A β-sheet surface poses a chemical problem: a binder must cover its nonpolar side chains closely while accommodating the polar and charged groups among them. The site here, on a DUF4440 domain-containing protein from Christiangramia, consists mostly of strands bearing valine, isoleucine and aromatic residues, with aspartates in adjoining loops. The binder is an 82-residue minibinder. All structures and effects on binding are computed, not measured.

Target sequence: MVILKNQPMKVFKLFPLFVLLIFASCDNQNRENENMEEETSFTNPEEMNRNWVNAWNSNQPDSLEAMTADDAVLLLEGGKMYDRDSISSWYEKGASMMKDLKTNAEIKNSDDHFAYEAGTYSHNYKNDSTDTKYEGTYVVIWERDSLDWKVKVMSITDKAPDSTAANME

Starting binder: MEFDKELSDEQLVAVFLINLFFAPMYDGDKDKVNSVEISSEDIDSDESSLTISYEDKKKSYIVKSKYAKFMKKFLEDIRKLS

Predicted complex (target, then binder):
Amino acid sequence: MVILKNQPMKVFKLFPLFVLLIFASCDNQNRENENMEEETSFTNPEEMNRNWVNAWNSNQPDSLEAMTADDAVLLLEGGKMYDRDSISSWYEKGASMMKDLKTNAEIKNSDDHFAYEAGTYSHNYKNDSTDTKYEGTYVVIWERDSLDWKVKVMSITDKAPDSTAANME
Amino acid sequence: MEFDKELSDEQLVAVFLINLFFAPMYDGDKDKVNSVEISSEDIDSDESSLTISYEDKKKSYIVKSKYAKFMKKFLEDIRKLS
């Protein structure tokens, strides 16, 4: 089976967007006040994924870059690691060529510091007159950096193309 | 698989777990994939020794304590995708 998905195609990820509900405490003495809630601001996980998908579909590689940690790694099928410079090039090419990226999360969870999501994706290519849909699975792990979330690890496993491609040779 | 860049312990843990689930070379032997155990012991308030046990082998990593807790939950959820 030949998989032609080794092209450096950019795949999701969202910027952790900021439904910025920052309610910095600013009342009361900073002593043992009453039960003043300490408010923390962080993007909820669904917002992170929507923002990534929007940035990809809107061809905004600078936004994808901003959502990506300096030490992030991307794993393609077979476990090949892409470092940050390769990831940046991949964002530029993929976001310019793809359209209609959609994701369907099958697991997701988050806490104050980390988040993960895994599931299925689909997309098409802008200049493909056959409008073939490409699908696969993904895993993404986010780490919070101050008020923002950054991709720490992303893994993409492309599904083989339709049965014709799966049967080649 | 080829890694041209040295990975941190936290990245190695994530890569190992992701590859167990998404690497087809474990070709339907879910007992081997499901034999993974994760344990952790605090070193101090900020760091833990996270041990991954797989088959008869163990390997330990130094990670943030919050990450060790997070990765145990991640493993539980990955198993549900099978």

Mutations are always in the binder, and their contact partners are in the target. Each design is built on and compared with the working design, the best so far.

## Design 1: Asn19Lys/Phe70Leu

Asn19, in helix 1, grazes target Gly79. Phe70, in helix 3, rests on Phe114, Ala115, Tyr116 and Ile141. Once these mutations are adopted, the binder is predicted to bind more tightly, and both carry forward. Lys19 has no lasting contact, while Leu70 trades Ile141 for Asn109 and Ser110. The pose shifts, bringing binder Gln11 against Lys152 and Val153. Leucine may seat the helix better than a bulky ring, although its effect is not isolated.

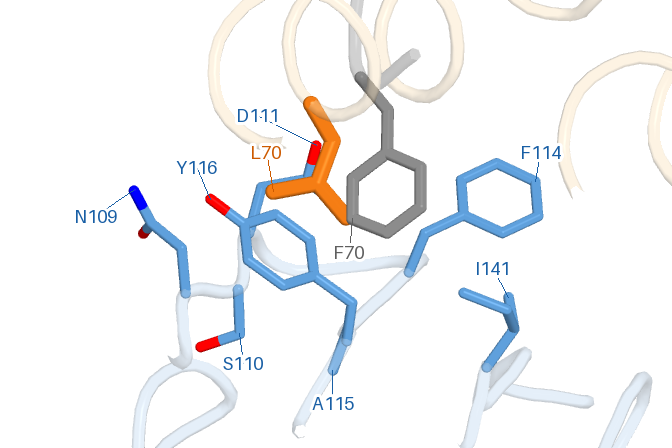
Phe70Leu beside target Asn109, Phe114 and Tyr116, with the old side chain gray, the new one orange and target residues blue. Only one of the repeated predictions is pictured each time, with dashes for its possible hydrogen bonds; some don't hold up in repeat predictions, and the text doesn't count them.

## Design 2: Lys5Arg/Ile18Leu/Met25Ser

Loop residue Lys5 brushes target Asp70 and Asp71. In helix 1, Ile18 covers Val139, Val153 and Ser155, and Met25 meets Thr137. The mutations leave the predicted hold far looser. Arg5 and Ser25 lack stable partners, and Leu18 loses Val153. Thinner packing along helix 1 is a plausible cause.

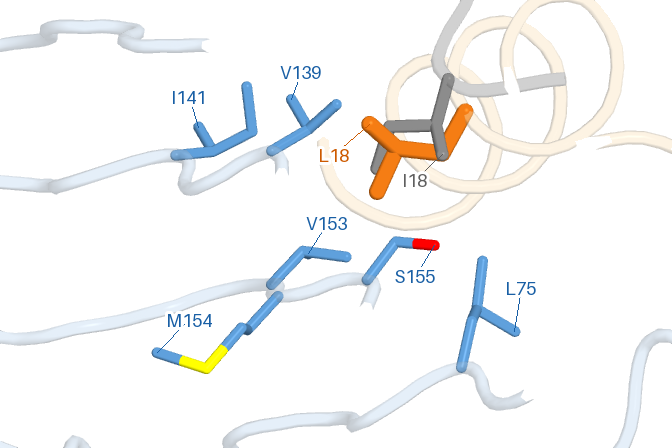
Ile18Leu beside target Val139, Val153 and Ser155.

## Design 3: Tyr26Phe/Leu70Pro

Tyr26, in helix 1, hydrogen-bonds to target Thr137 and touches Thr157, while Leu70 occupies the patch around Phe114. The bottom line is much poorer predicted binding, with no reliable pose. Phenylalanine lacks tyrosine's hydroxyl, but the likelier problem is proline, which cannot donate a backbone hydrogen bond and may distort helix 3.

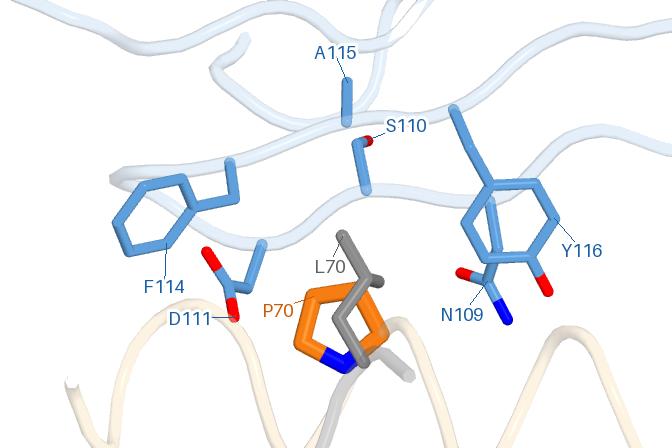
Leu70Pro, laid onto the earlier pose, near target Phe114, Ala115 and Tyr116.

## Design 4: Phe3His/Ala14Leu/Ile18Val

Loop residue Phe3 lies against target Val73, Met81, Tyr82 and Asp83. Ala14, in helix 1, touches Val153, which Ile18 covers along with Val139 and Ser155. For this variant, modelled association is strongly disfavored. His3 only skims Lys80 and Tyr82, although Leu14 adds Lys152 and Val18 gains Leu75 and Ile141. Binder Gln11 loses its packing on Lys152 and Val153, so crowding by leucine may compound the loop's losses.

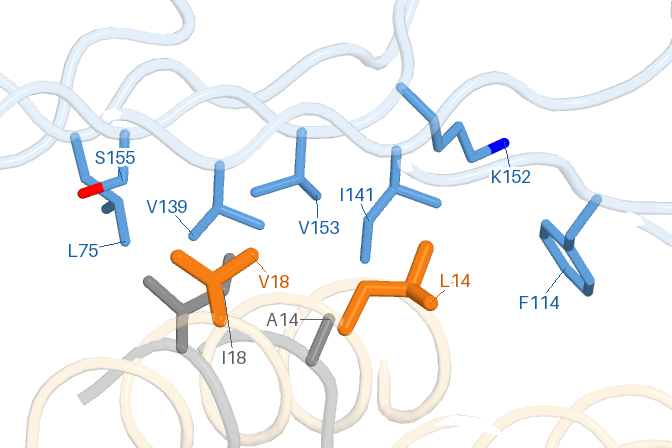
Ile18Val and Ala14Leu near target Val139, Lys152 and Val153, with the old binder laid onto the new pose.

## Design 5: Met1Leu/Phe21Leu/Lys73Arg

Met1 has no regular partner. Phe21, in helix 1, touches target Ile107, Ala118 and Val139, and Lys73, in helix 3, makes a backbone hydrogen bond to Tyr116. With these mutations, the binder is predicted to bind far more loosely. Neither leucine engages the target, while Arg73 keeps the hydrogen bond and adds a salt bridge to Asp111. The binder takes a different pose, so local contacts cannot identify the cause.

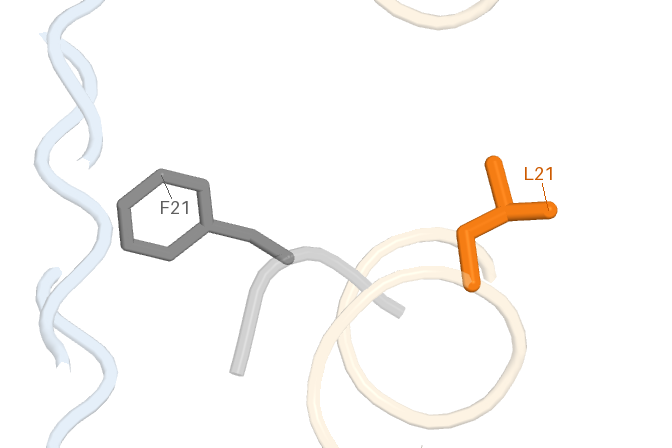
Phe21Leu, with the old binder laid onto the new pose and no target residue near enough to draw.

## Design 6: Phe21Ile/Tyr26Ala/Leu70Val

Phe21 sits by target Ala118, Tyr26 bonds to Thr137, and Leu70 spans Asn109, Ser110 and Phe114 through Tyr116. The mutations leave the computed hold much looser. Ile21 and Ala26 make no lasting contact, and Val70 retains only Phe114 and Tyr116. Shrinking all three together probably sacrifices too much packing.

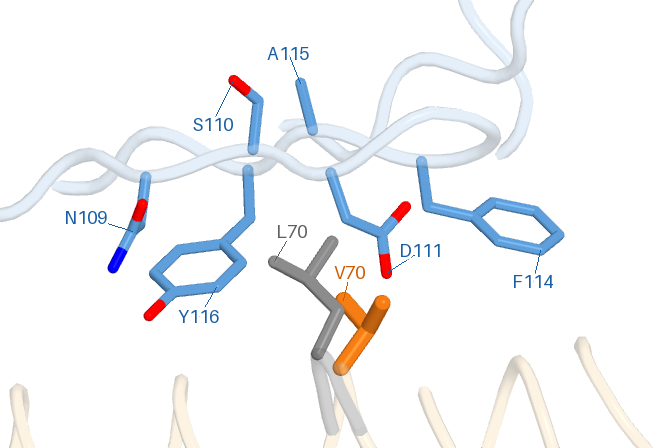
Leu70Val beside target Asn109, Phe114 and Tyr116.

## Design 7: Glu10Asp/Phe22Ile/Leu70Phe

In helix 1, Glu10 grazes target Phe114, and Phe22 covers Thr137, Val139, Ser155 and Thr157. Leu70, on the Phe114 patch, reverts to its starting identity. The result is poorer predicted binding. Asp10 has no stable contact, and Ile22 keeps only Thr157. Since Phe70 still packs broadly, losing the ring at 22 may contribute alongside the reversion.

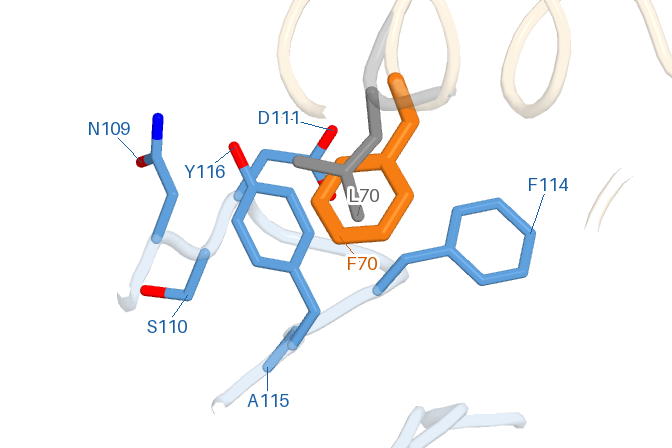
Leu70Phe beside target Ser110, Asp111 and Phe114.

## Design 8: Ala14Gly/Tyr67Arg/Leu81Val

Ala14 touches target Val153, while in helix 3 Tyr67 meets Phe114 and Leu81 meets Ile107. Predicted association is strongly disfavored relative to the working design. Gly14 merely brushes Ile141, although Arg67 and Val81 retain the old partners. Glycine may destabilize helix 1, and arginine may suit the Phe114 ring less well than an aromatic neighbor does.

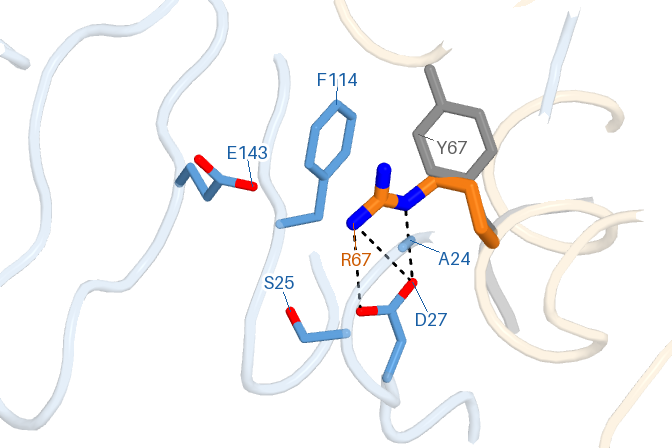
Tyr67Arg near target Phe114 and Glu143, with the old binder laid onto the new pose.

## Design 9: Phe21Ile/Lys73Ile

Phe21 contacts target Ile107, Ala118 and Val139, and Lys73 has its backbone bond to Tyr116. With both replaced, the binder is predicted to bind about as before, and the working design stays. Ile21 loses the ring's contacts, and Ile73 only skims Asn109 and Tyr116. Gains elsewhere may compensate: binder Ile18 reaches Leu75, and binder Gln11 bonds to the Lys152 backbone. Phe21 thus appears dispensable in this setting.

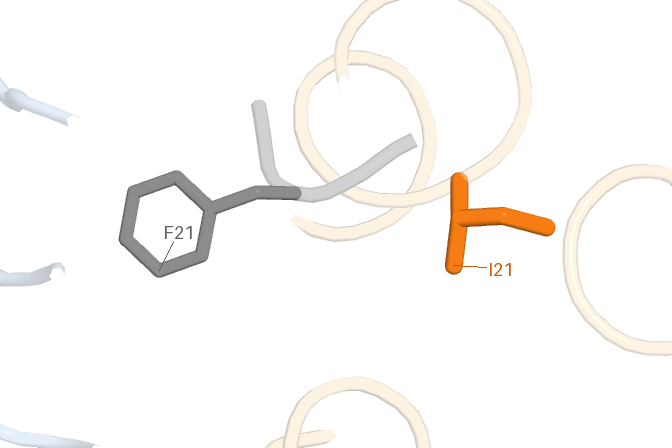
Phe21Ile, with the old binder laid onto the new pose and no target residue within drawing range.

## Design 10: Asp77Tyr/Leu81Ala

In helix 3, Asp77 lies against target Ile107 and hydrogen-bonds to Tyr116, and Leu81 also touches Ile107. The pair leaves the predicted hold far looser. No dependable pose emerges. Tyrosine may be too large for the aspartate's place, while alanine offers Ile107 little surface.

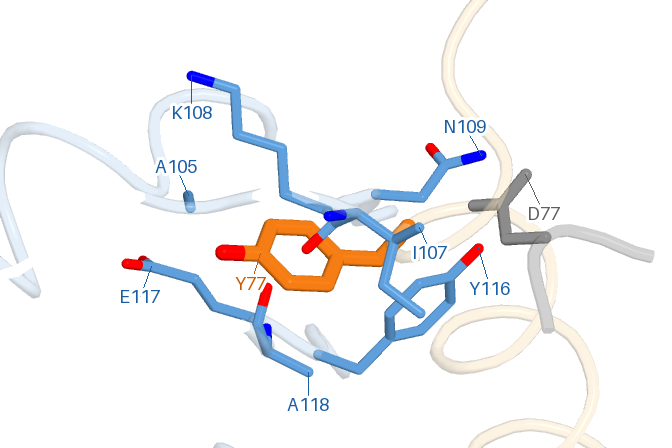
Asp77Tyr, laid onto the earlier pose, near target Ile107 and Tyr116.

## Design 11: Gln11Tyr/Met25Asn/Lys66Phe

Gln11, in helix 1, bonds to the backbone of target Asp71 and touches Lys152 and Val153. Met25 meets Thr137, and Lys66, in helix 3, forms a salt bridge with Asp112. The bottom line is much poorer computed binding. The pose is uncertain, but replacing two polar interactions with bulky rings could be responsible.

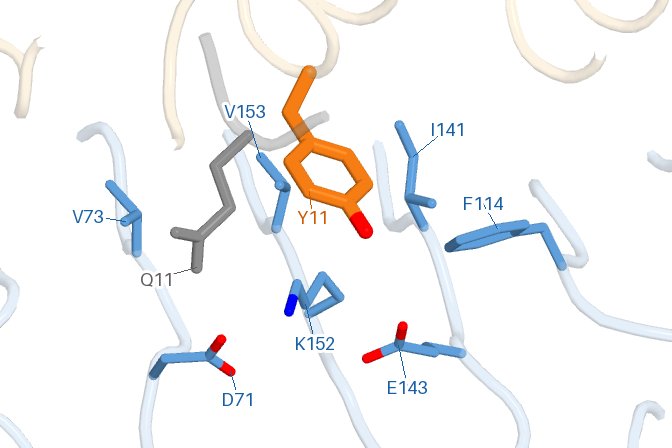
Gln11Tyr near target Asp71, Lys152 and Val153.

## Design 12: Tyr26Asn/Ser35Pro/Tyr67Phe

Tyr26 engages target Thr137 and Thr157, Ser35 in helix 2 has no regular partner, and Tyr67 rests on Phe114. Predicted association is on par with the working design, which is retained. Asn26 only grazes the threonines, Pro35 remains unengaged, and Phe67 keeps Phe114. Apparently neither the ring at 26 nor the hydroxyl at 67 is essential.

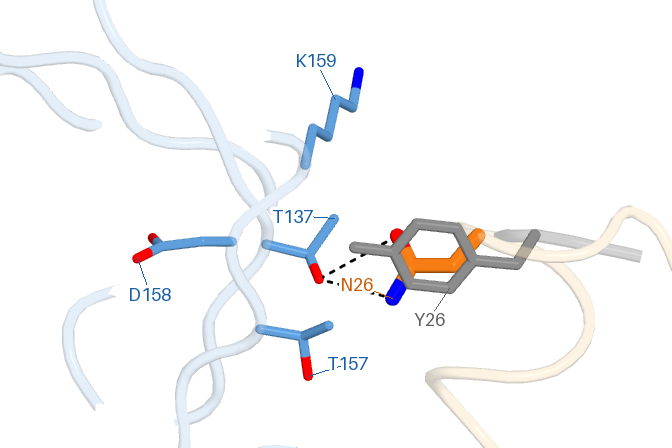
Tyr26Asn beside target Thr137 and Thr157.

## Design 13: Leu7Val/Lys64Ser/Tyr67Glu

Loop residue Leu7 touches target Met81, while Lys64, in strand 3, joins Tyr67 on Phe114. Once mutated, the binder is expected to bind far more loosely. It cannot be placed with confidence. Serine and glutamate probably make poor neighbors for the nonpolar Phe114 ring, though the shorter Val7 may also matter.

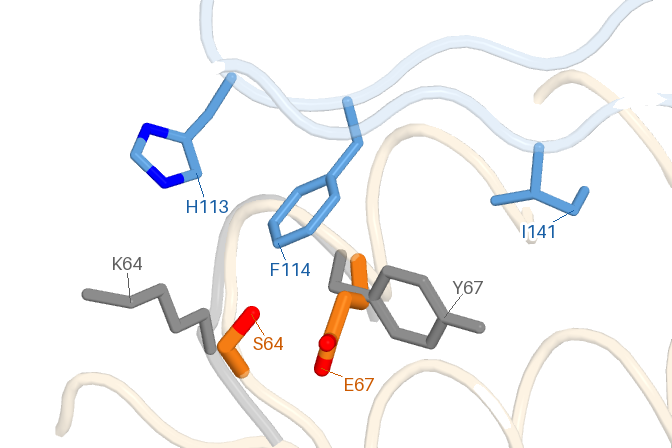
Tyr67Glu and Lys64Ser, laid onto the earlier pose, near target His113, Phe114 and Ile141.

## Design 14: Leu7Tyr/Lys64Tyr

Leu7 and Lys64 offer flexible chains to target Met81 and Phe114, respectively. Two tyrosines leave the modelled hold much looser. Without a trustworthy pose, crowding by either ring is only a conjecture.

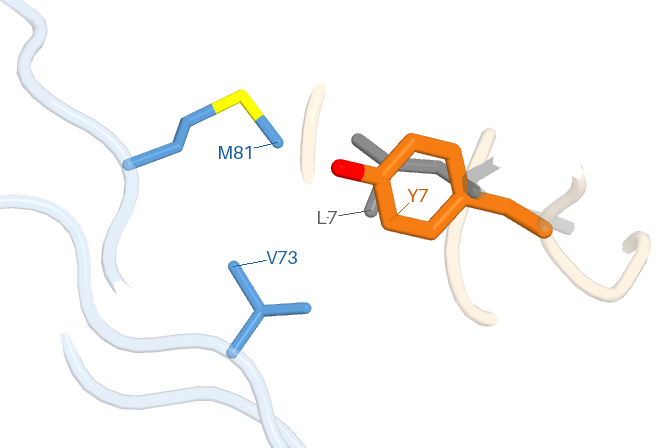
Leu7Tyr near target Val73 and Met81.

## Design 15: Leu7Phe/Phe22Leu/Leu70Asn

Leu7 meets target Met81, Phe22 covers Val139 and its neighbors, and Leu70 fills the Phe114 patch. The result is far poorer predicted binding. Phe7 adds Val73, but Leu22 makes only glancing contacts. Asn70 bonds to Asp111 yet keeps just Phe114 of leucine's partners. The new interactions probably cannot repay the lost nonpolar packing.

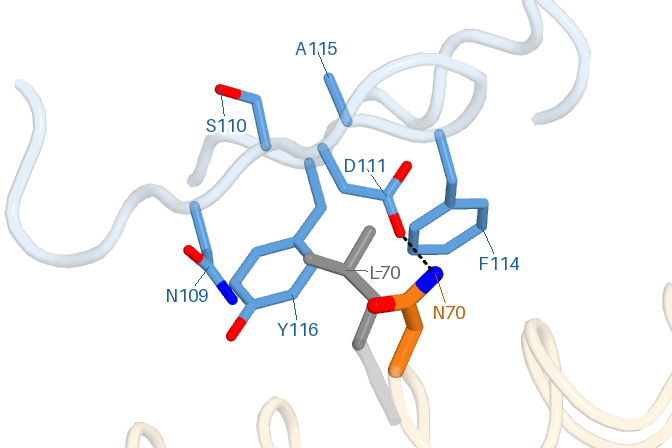
Leu70Asn beside target Asp111, Phe114 and Tyr116.

## Design 16: Glu2Ile/Pro24Leu/Lys66Asp

Glu2, in the opening loop, and Pro24, in helix 1, have no lasting contacts. Lys66 touches target Asp111 and pairs with Asp112. For this variant, predicted association is favored, and all three mutations carry forward. Asp66 hydrogen-bonds to His113 and touches Phe114, despite the like charge of nearby Asp111. The pose shifts, and binder Tyr26 gains bonds to the backbones of Thr137 and Thr157. Ile2 and Leu24 remain unengaged, but removing proline may regularize helix 1, so the credit cannot be assigned.

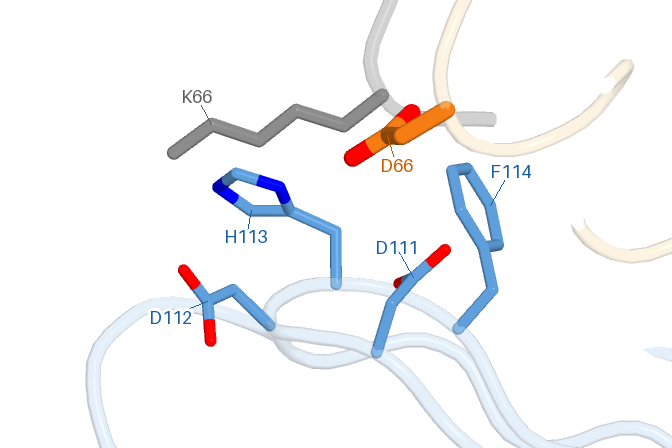
Lys66Asp beside target Asp111, Asp112, His113 and Phe114.

## Design 17: Asp4Ser/Ala14Tyr

Loop residue Asp4 has no stable partner, and Ala14 now sits against target Ile141 and Val153. With these mutations, the binder is predicted to bind more loosely. Ser4 stays unengaged, Tyr14 keeps only Ile141, and binder Tyr26 loses its bond to the Thr137 backbone. The large ring probably disturbs the seating of helix 1.

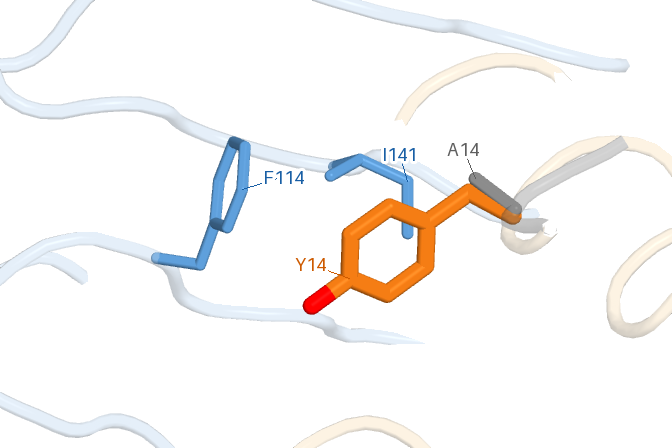
Ala14Tyr near target Phe114 and Ile141, with the old binder laid onto the new pose.

## What this target wants

The best overall is design 16, which carries Glu2Ile/Asn19Lys/Pro24Leu/Lys66Asp/Phe70Leu and is predicted to bind far better than the start.

Final binder: MIFDKELSDEQLVAVFLIKLFFALMYDGDKDKVNSVEISSEDIDSDESSLTISYEDKKKSYIVKSDYAKLMKKFLEDIRKLS

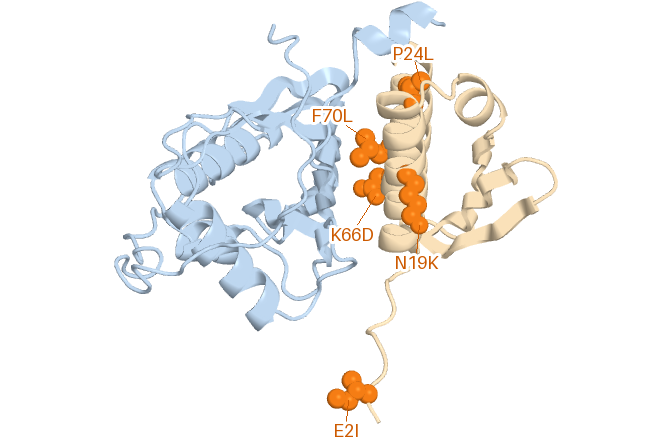
The final complex, with the target pale blue, the binder pale orange and mutated side chains as orange spheres.

The predictions favor two helices laid closely across the sheet, although grouped mutations make each positional preference an inference. On binder helix 1, they favor Gln11 for backbone hydrogen bonds, a small alanine at 14, and Ile18 and an aromatic Phe22 over target Val139. Binder positions 21 and 26 can tolerate losing their rings.

On binder helix 3, they favor leucine at 70, an aromatic at 67 against target Phe114, and Asp77 and Leu81 by target Ile107, with the aspartate bonding to Tyr116. Binder Asp66, bonding to target His113, is favored in combination with Ile2 and Leu24.

In the binder, the predictions argue against glycine or bulk at 14, smaller aliphatic residues at 22, charge at 67, and proline, short or polar side chains at 70. They also favor keeping Leu7 and Lys64, and preserving nonpolar packing when adding polar contacts.